A nanobody against a gammaproteobacterial nucleotidyltransferase domain-containing protein

Target sequence: MKIQNKHKQAIIEIARNTITEPCEILAFGSRVNGDAHDGSDLDLVIISQKQCAIDSEMFVNFKNRLQESNIPILVQVMDWYAIPESFRQNIARKNERLMII

Starting nanobody (VHH) sequence: EVQVVESGGGLVQPGGSLRLSCAASGFTFDTNYIDYAWYRQAPGNQHERVAIITYRGRIRYRDSVKGRFTISRDNAKNTGYLQMNSLKSEDTAVYYCATFDNSGDPSNYNRSYWGQGTQVTVSS

Here is the predicted structure of the unmutated complex.
């Protein structure tokens, strides 16, 4: 994905400090498919190993920590189990793994 | 249960305009904490975000639609809008409305709610 390493590491650190359920976090959208510029938003999806949406407090806390951080772009976070199947199919076609928790 | 329904799609010629509506209902949490976003998908492409208006009022557009599209919302009606002007053939896609909950309500474990999509076709 197209992103500065310091911002990527900040996102990883925030996720580790806010999400305690086993999950995979994938990037998709413009920063993965080559349409991004420095101001583009980053699209993330969380896939829980429980095969259901992660705890809502963890999810919102992750989003809020990203908004409070020095990361200069909007990071949009979705839950895999709360998006349409057609979105899931397209994300599965082209994505990059950010991390596993 | 939360429902999100898009409307306003259709067939237009290049240079034309459409206004999409996103009617949201059935929320059990504070609707002042909802973001509205519009995504689109053309055949063979990934979904891409076209516009977002956050619950705090921050607006972001995809570069390819800046100056042509305007996102707005009416919180009294729980409705988001996308005004699309100067439409081009590359705007042809299914447009999805998404709502994102920022309330932090622990009883609401669905993070987002999506409509079924409305087709926009720009063809001469």
């Amino acid at each position: 994905m197209k992103i500065q390493n310091k911002h990527k590491q900040a996102i990883i650190e925030i996720a580790r400090n806010t999400i305690t359920e086993p999950c995979e976090i994938l990037a998709f959208g413009s920063r993965v498919n080559g349409d991004a510029h420095d101001g583009s938003d980053l699209d993330l999806v969380i896939i829980s190993q429980k095969q259901c949406a992660i705890d809502s407090e963890m999810f919102v806390n992750f989003k809020n920590r990203l908004q409070e951080s020095n990361i200069p772009i909007l990071v949009q976070v979705m839950d895999w189990y709360a998006i349409p199947e057609s979105f899931r199919q397209n994300i599965a076609r082209k994505n990059e793994r950010l991390m596993i928790i | 249960e939360v429902q999100v329904v898009e409307s306003g799609g259709g067939l237009v010629q290049p240079g034309g305009s459409l206004r999409l509506s996103c009617a949201a209902s059935g929320f059990t949490f504070d609707t002042n904490y909802i973001d509205y976003a519009w995504y689109r998908q053309a055949p063979g492409n990934q979904h891409e975000r076209v516009a977002i208006i956050t619950y705090r009022g921050r607006i972001r557009y995809r570069d390819s639609v800046k100056g042509r599209f305007t996102i707005s919302r009416d919180n009294a009606k729980n409705t988001g809008y996308l005004q699309m002007n100067s439409l081009k053939s590359e705007d042809t896609a299914v447009y999805y409305c998404a709502t994102f909950d920022n309330s932090g309500d622990p009883s609401n474990y669905n993070r987002s709610y999506w409509g079924q999509g409305t087709q926009v076709t720009v063809s001469s």

The target site combines hydrophobic side chains (F59, L74, M78, I83, P84, F87) with charged ones (D41, D43, K63, E68, D79). The nanobody meets it with CDR2, CDR3 and part of its framework. Numbering is sequential along each chain and follows no antibody scheme.

Each candidate is made from the incumbent, the best design so far, and compared with it. All structures, gains, losses and ties are computational estimates, not measurements.

Candidate 1. The bottom line on Y109G is improved predicted binding. This CDR3 position only grazes target A53, whether as tyrosine or glycine. Elsewhere, binder Q46 gains packing on target N90, and binder R49 a salt bridge to target D43, so glycine may help indirectly by letting the nanobody settle differently. The candidate becomes the incumbent.

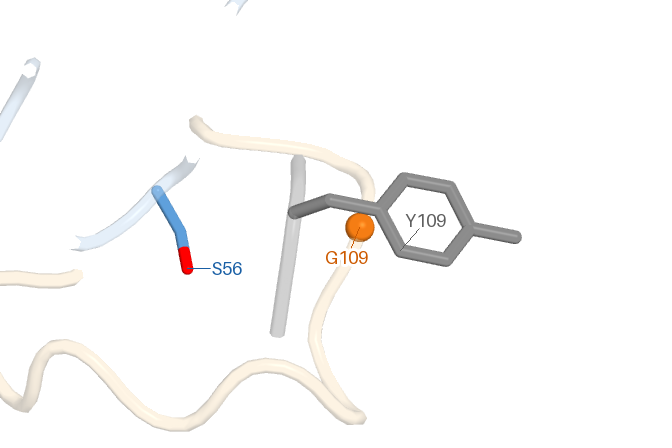
Y109G near target S56, with the old side chain in gray, the new residue in orange and the target in blue. Only one of the repeated predictions is pictured each time, with dashes for its possible hydrogen bonds; a bond that most other predictions lack is treated as absent in the text.

Candidate 2. As far as predicted binding goes, I34L with R56H is detrimental. Position 34 in CDR1 makes no lasting contact either way, while R56 in CDR2 loses its salt bridge to target E68. The lost charge pair is the likelier cause, although this candidate cannot separate the edits. Neither is kept.

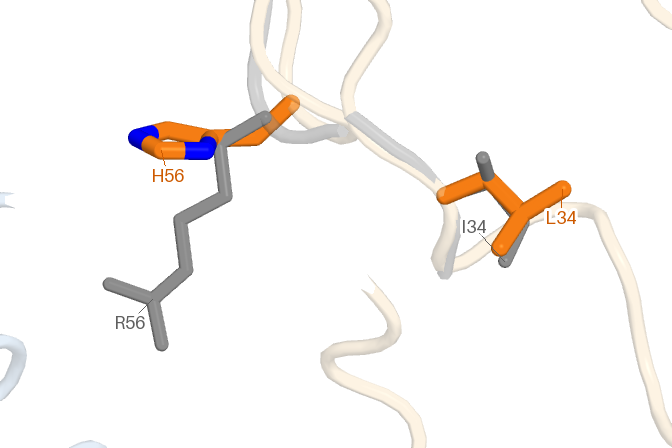
R56H and I34L, with the old binder laid onto the new pose and no target residue close enough to draw.

Candidate 3. Once F100Y and R111K are made, the binder is expected to grip far more loosely. In the incumbent's CDR3, F100 rests on target M78, while R111 hydrogen-bonds to the target's I54 backbone and lies against its S56, F59, D79 and A82. The edited binder cannot be placed reliably, so contacts cannot apportion the loss. Both edits are dropped.

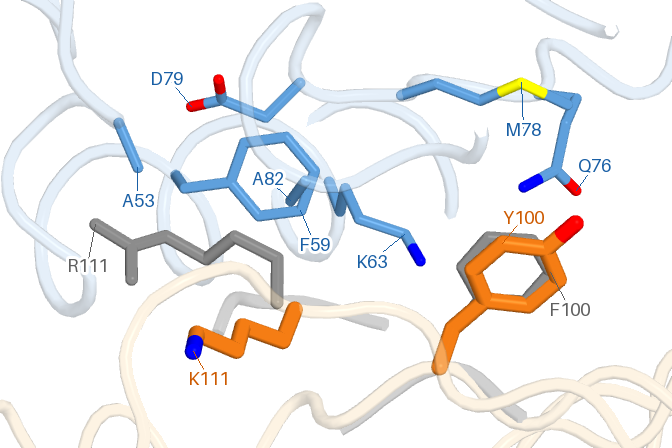
R111K and F100Y, with target F59, Q76, M78 and D79.

Candidate 4. For R56H alone, predicted binding moves downward. Histidine hydrogen-bonds to target Q67 instead of bridging to E68, and binder R58 loses its packing on target L74. A shorter, mostly neutral side chain appears to be a poor substitute beside this acid. Arginine stays.

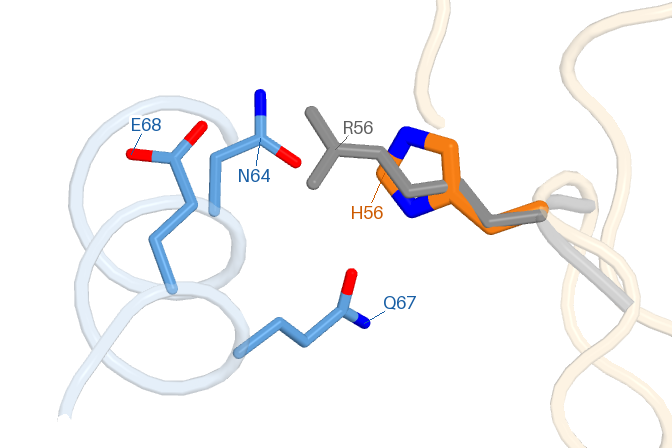
R56H, with target N64, Q67 and E68.

Candidate 5. I52H with R111N registers essentially no change in modelled binding. Position 52 in CDR2 remains marginal. Asparagine at 111 keeps the bond to the target's I54 backbone and the packing on its F59, and hydrogen-bonds to its D79. Binder Q41 gains contacts with target S86 and F87, while binder R49 loses its bridge to target D43. Gains and losses may cancel, and the incumbent stands.

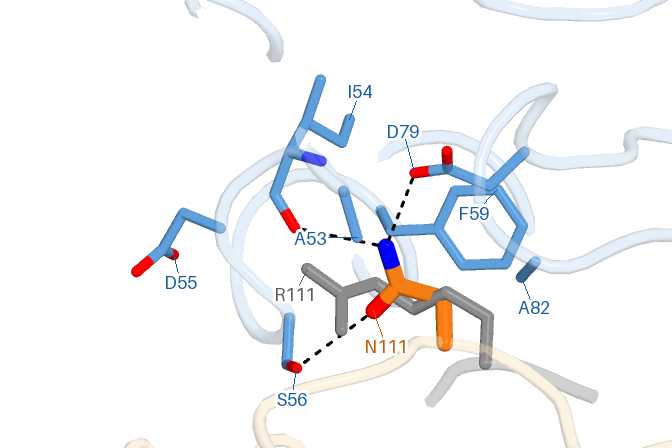
R111N, with target I54, S56, F59, D79 and A82.

Candidate 6. The verdict on N102D is poorer predicted binding. In CDR3, a hydrogen bond to target K63 becomes a salt bridge, while binder R49 loses packing on target Q76. The new charge pair may not repay the cost of stripping water from a carboxylate. Asparagine is retained.

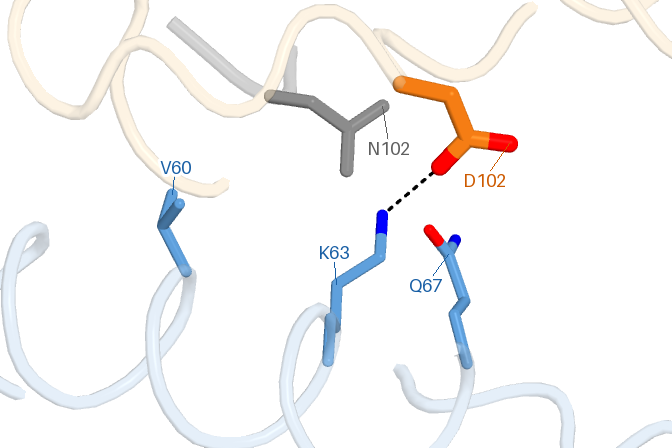
N102D, with target V60, K63 and Q67.

Candidate 7. In terms of computed binding, S112L is detrimental. The CDR3 serine hydrogen-bonds to the backbone of target A82. Leucine bonds there through its own backbone and adds packing on target I83, P84 and F87. However, binder W114 loses its contacts with target M78 and I83, which may offset the gain. The incumbent is unchanged.

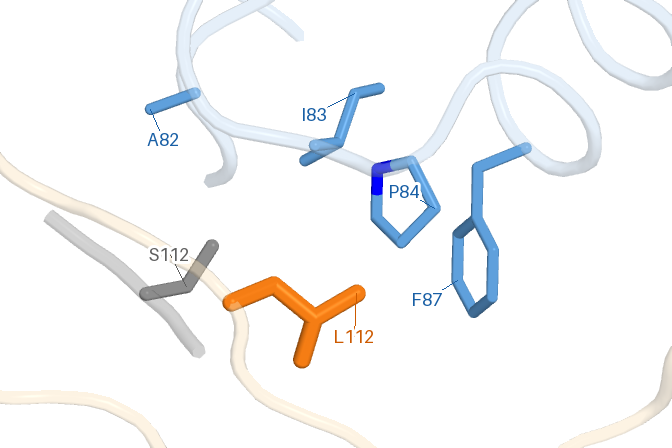
S112L, with target A82, I83, P84 and F87.

Candidate 8. With R60S and S112L made, the binder is predicted to grip more tightly. R60 in CDR2 bridges to target D41 and touches its G39 backbone and L74; serine simply hydrogen-bonds to D41, and binder T54 now meets target L74. Binder L112 covers target M78, I83, P84 and F87. Only R60S distinguishes this candidate from the previous one, so it helps when leucine is present, perhaps by allowing a better fit. Both edits enter the incumbent.

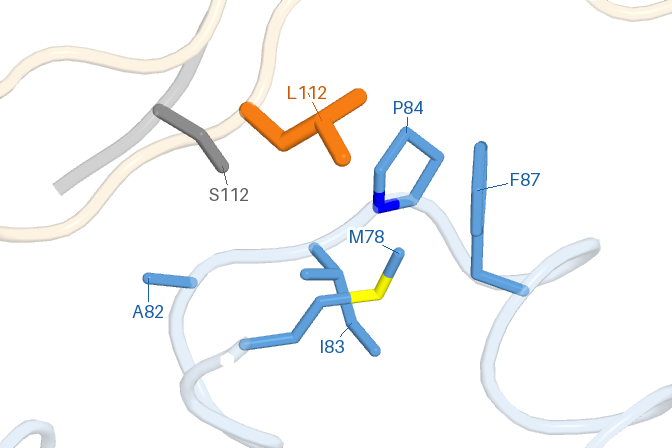
S112L, with target M78, A82, I83, P84 and F87.

Candidate 9. For F100W, predicted binding moves upward. Tryptophan keeps the contact with target M78 but gives up Q76, and binder L112 leaves M78. Binder H47, T54 and R56 gain packing on target S86, Q67 and E68, respectively. The larger ring may seat the wider interface better. The edit is carried forward.

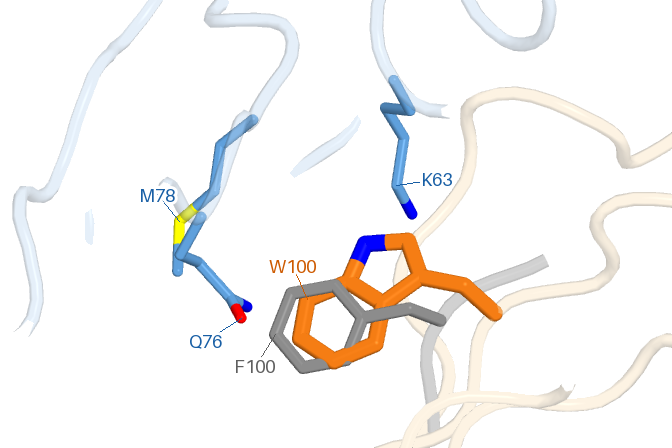
F100W, with target K63, Q76 and M78.

Candidate 10. L112S registers a large regression in predicted binding. Serine still bonds to the backbone of target A82, but the packing on target I83, P84 and F87 disappears. In this background, covering that hydrophobic patch appears important. Leucine stays.

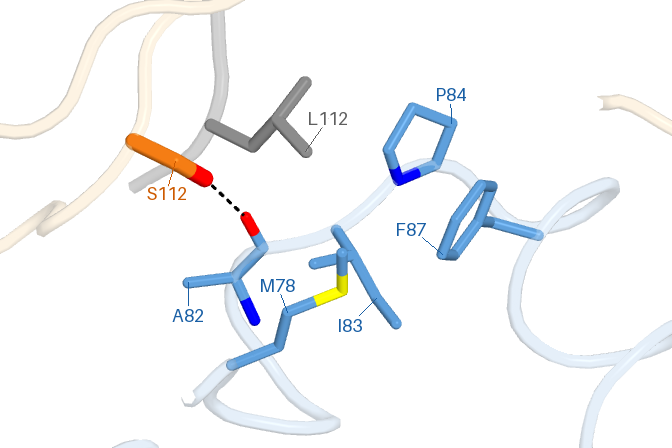
L112S, with target A82, I83, P84 and F87.

Candidate 11. The bottom line on L112I is much poorer predicted binding. Isoleucine lies against target M78 and A82, losing leucine's backbone hydrogen bond and its reach to target I83, P84 and F87. Branching closer to the backbone probably gives the wrong shape despite similar hydrophobicity. The edit is discarded.

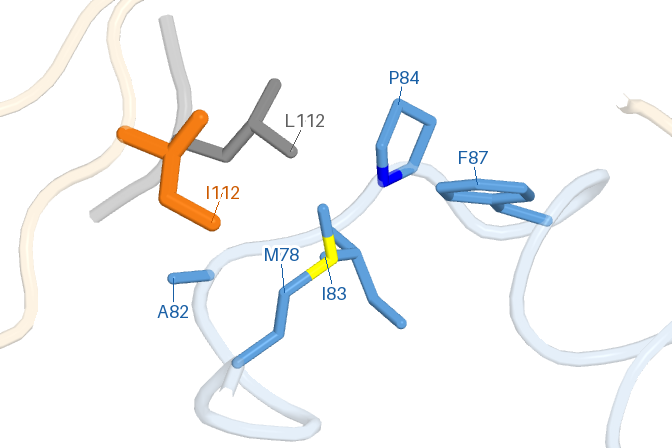
L112I, with target M78, A82, I83, P84 and F87.

Candidate 12. As far as modelled binding goes, R58Q is strongly detrimental. The CDR2 arginine hydrogen-bonds to the backbone of target P72 and I73 and lies along I73 and L74. Glutamine only brushes target Q67 and L74, apparently lacking the reach to replace those bonds. The incumbent stands.

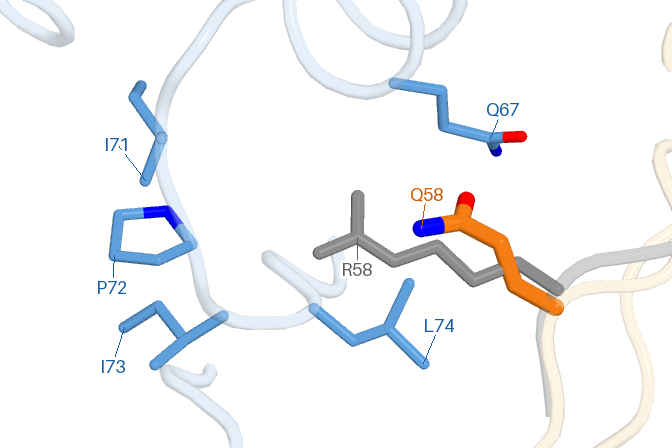
R58Q, with target Q67, P72, I73 and L74.

Candidate 13. Once D105L is made, the expected grip is far looser. The CDR3 aspartate only skims target S56, and leucine finds no stable partner, so local contacts do not explain the drop. Binder Q46, R49 and T54 lose packing on target R93, Q76 and Q67, possibly reflecting a shifted pose. Aspartate is kept.

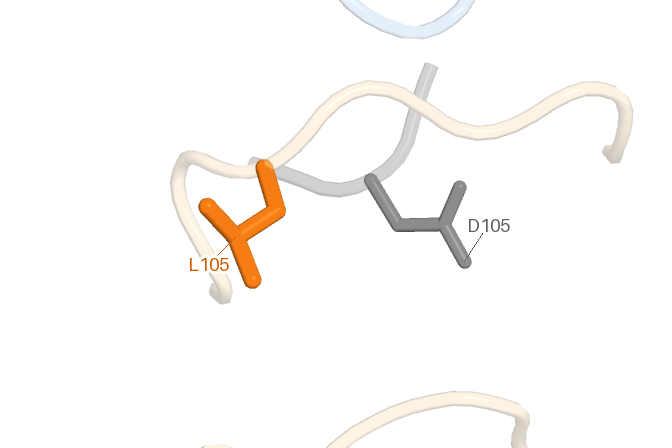
D105L, with the old binder laid onto the new pose and no target residue close enough to draw.

Candidate 14. For R58L, predicted binding moves sharply downward. Leucine retains neither arginine's bonds to the backbone of target P72 and I73 nor its packing on I73 and L74. Together with R58Q, this suggests a need for both length and hydrogen-bond donors. Arginine remains.

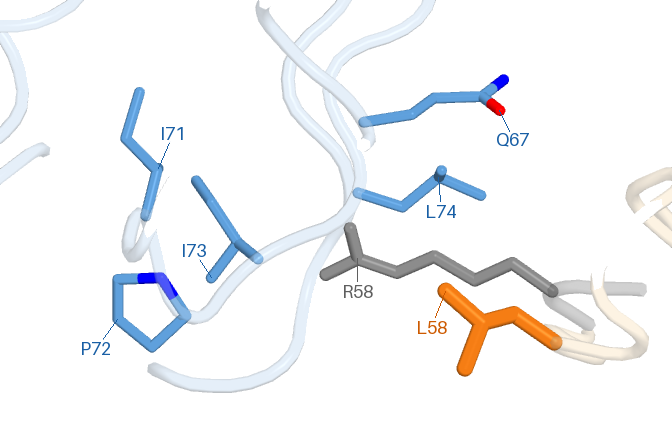
R58L, with target P72, I73 and L74.

Candidate 15. N110H registers about the same predicted binding as the incumbent. Both residues at this CDR3 position nestle against target S56, F59 and D79 and hydrogen-bond to D79. Histidine swaps a bond to the target's I54 backbone for one to its S56, seemingly an even trade. It is not adopted.

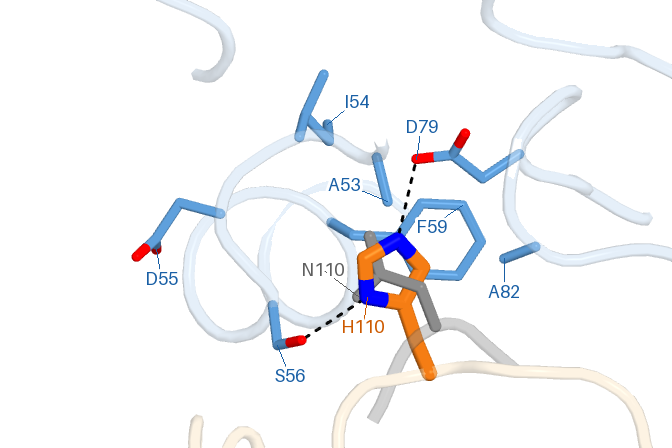
N110H, with target I54, S56, F59 and D79.

Candidate 16. The verdict on S60R with G109Y is much poorer computed binding. Arginine regains the bridge to target D41 and the packing on L74, while tyrosine only grazes target S56. Binder R58 and N110 lose their bonds to the backbone of target P72 and I54, respectively. Added bulk at either position could be responsible, and neither edit is kept.

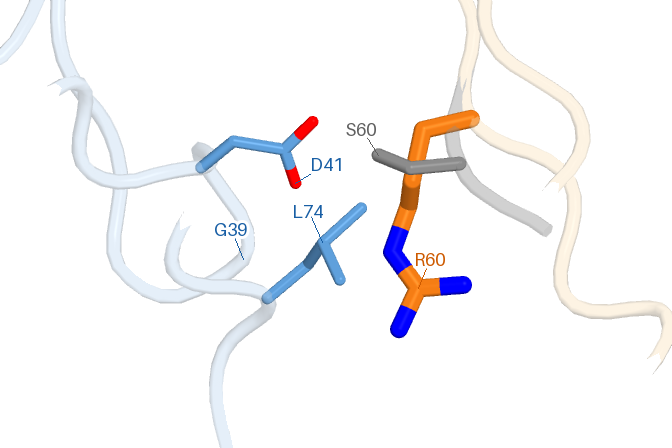
S60R, with target G39, D41 and L74.

Candidate 17. In terms of predicted binding, S60R with P106D is strongly detrimental. Arginine turns the hydrogen bond to target D41 into a salt bridge, while position 106 in CDR3 stays marginal to target S56. Binder T54 and R56 lose packing on target Q67 and E68. Arginine's bulk is a plausible cause, but so is losing proline's rigidity. The incumbent stands.

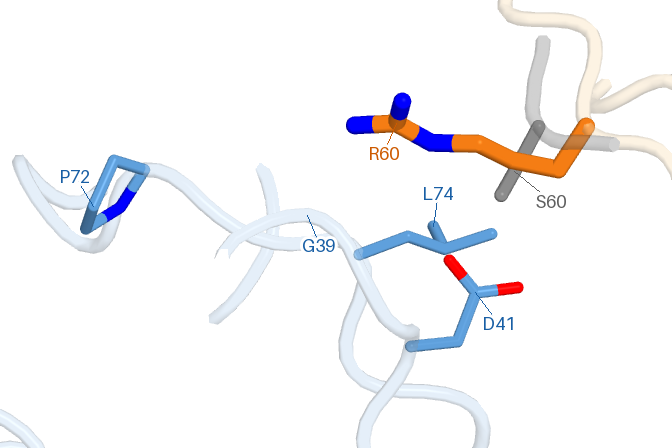
S60R, with target G39, D41, P72 and L74.

Candidate 18. Once G109Y is made alone, the binder is predicted to hold far more loosely. Glycine lightly touches target S56, F59 and V60, whereas tyrosine makes no lasting contact. Binder N102 loses its bond to target K63, and binder N110 its packing on target D79. Glycine's small size or flexibility probably helps position the loop, and it is retained.

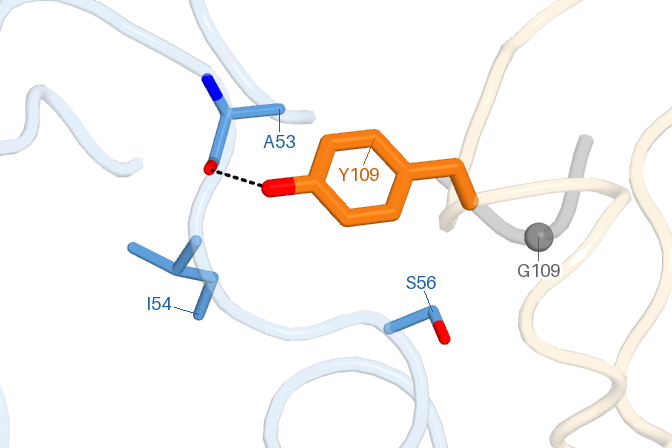
G109Y, with target A53, I54 and S56.

The best design is candidate 9, carrying R60S, F100W, Y109G and S112L. It is predicted to bind far better than the start, with a confidently modelled interface.

Final sequence: EVQVVESGGGLVQPGGSLRLSCAASGFTFDTNYIDYAWYRQAPGNQHERVAIITYRGRISYRDSVKGRFTISRDNAKNTGYLQMNSLKSEDTAVYYCATWDNSGDPSNGNRLYWGQGTQVTVSS

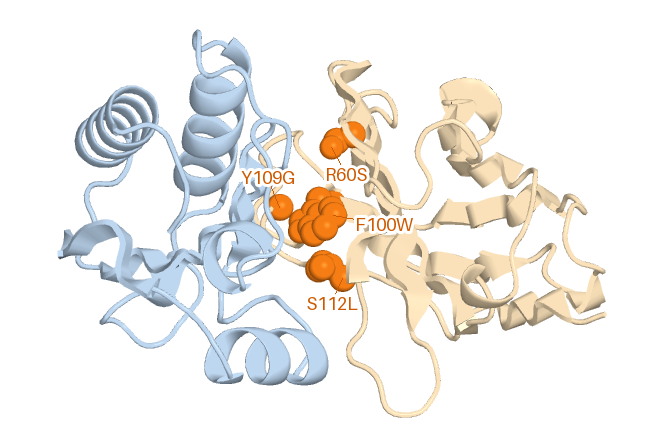
The final complex, with the target in pale blue, the binder in pale orange and side chains that differ from the start as orange spheres.

The predictions favor well-shaped hydrophobic cover for the target's M78, I83, P84 and F87. On the binder, that means tryptophan at 100 and leucine at 112, supported by Y39 and W114. Leucine's benefit appears only alongside serine at 60, a small hydrogen-bonding partner for target D41.

Around this patch, they favor long, positive side chains: binder R58 for the target's P72 and I73 backbone, and binder R56 for target E68. Binder R49 bridges to target D41 and D43, though no edit tests it. In CDR3 they favor neutral N102 opposite target K63, asparagine or histidine at 110 beside target D79, and G109 and D105 despite their scant contacts.

In this design, the predictions argue against shortening binder R56 or R58, and against aspartate at 102, leucine at 105, tyrosine at 109, and serine or isoleucine at 112. An added salt bridge or packing contact does not by itself ensure better predicted binding, so each edit has to be judged across the whole interface.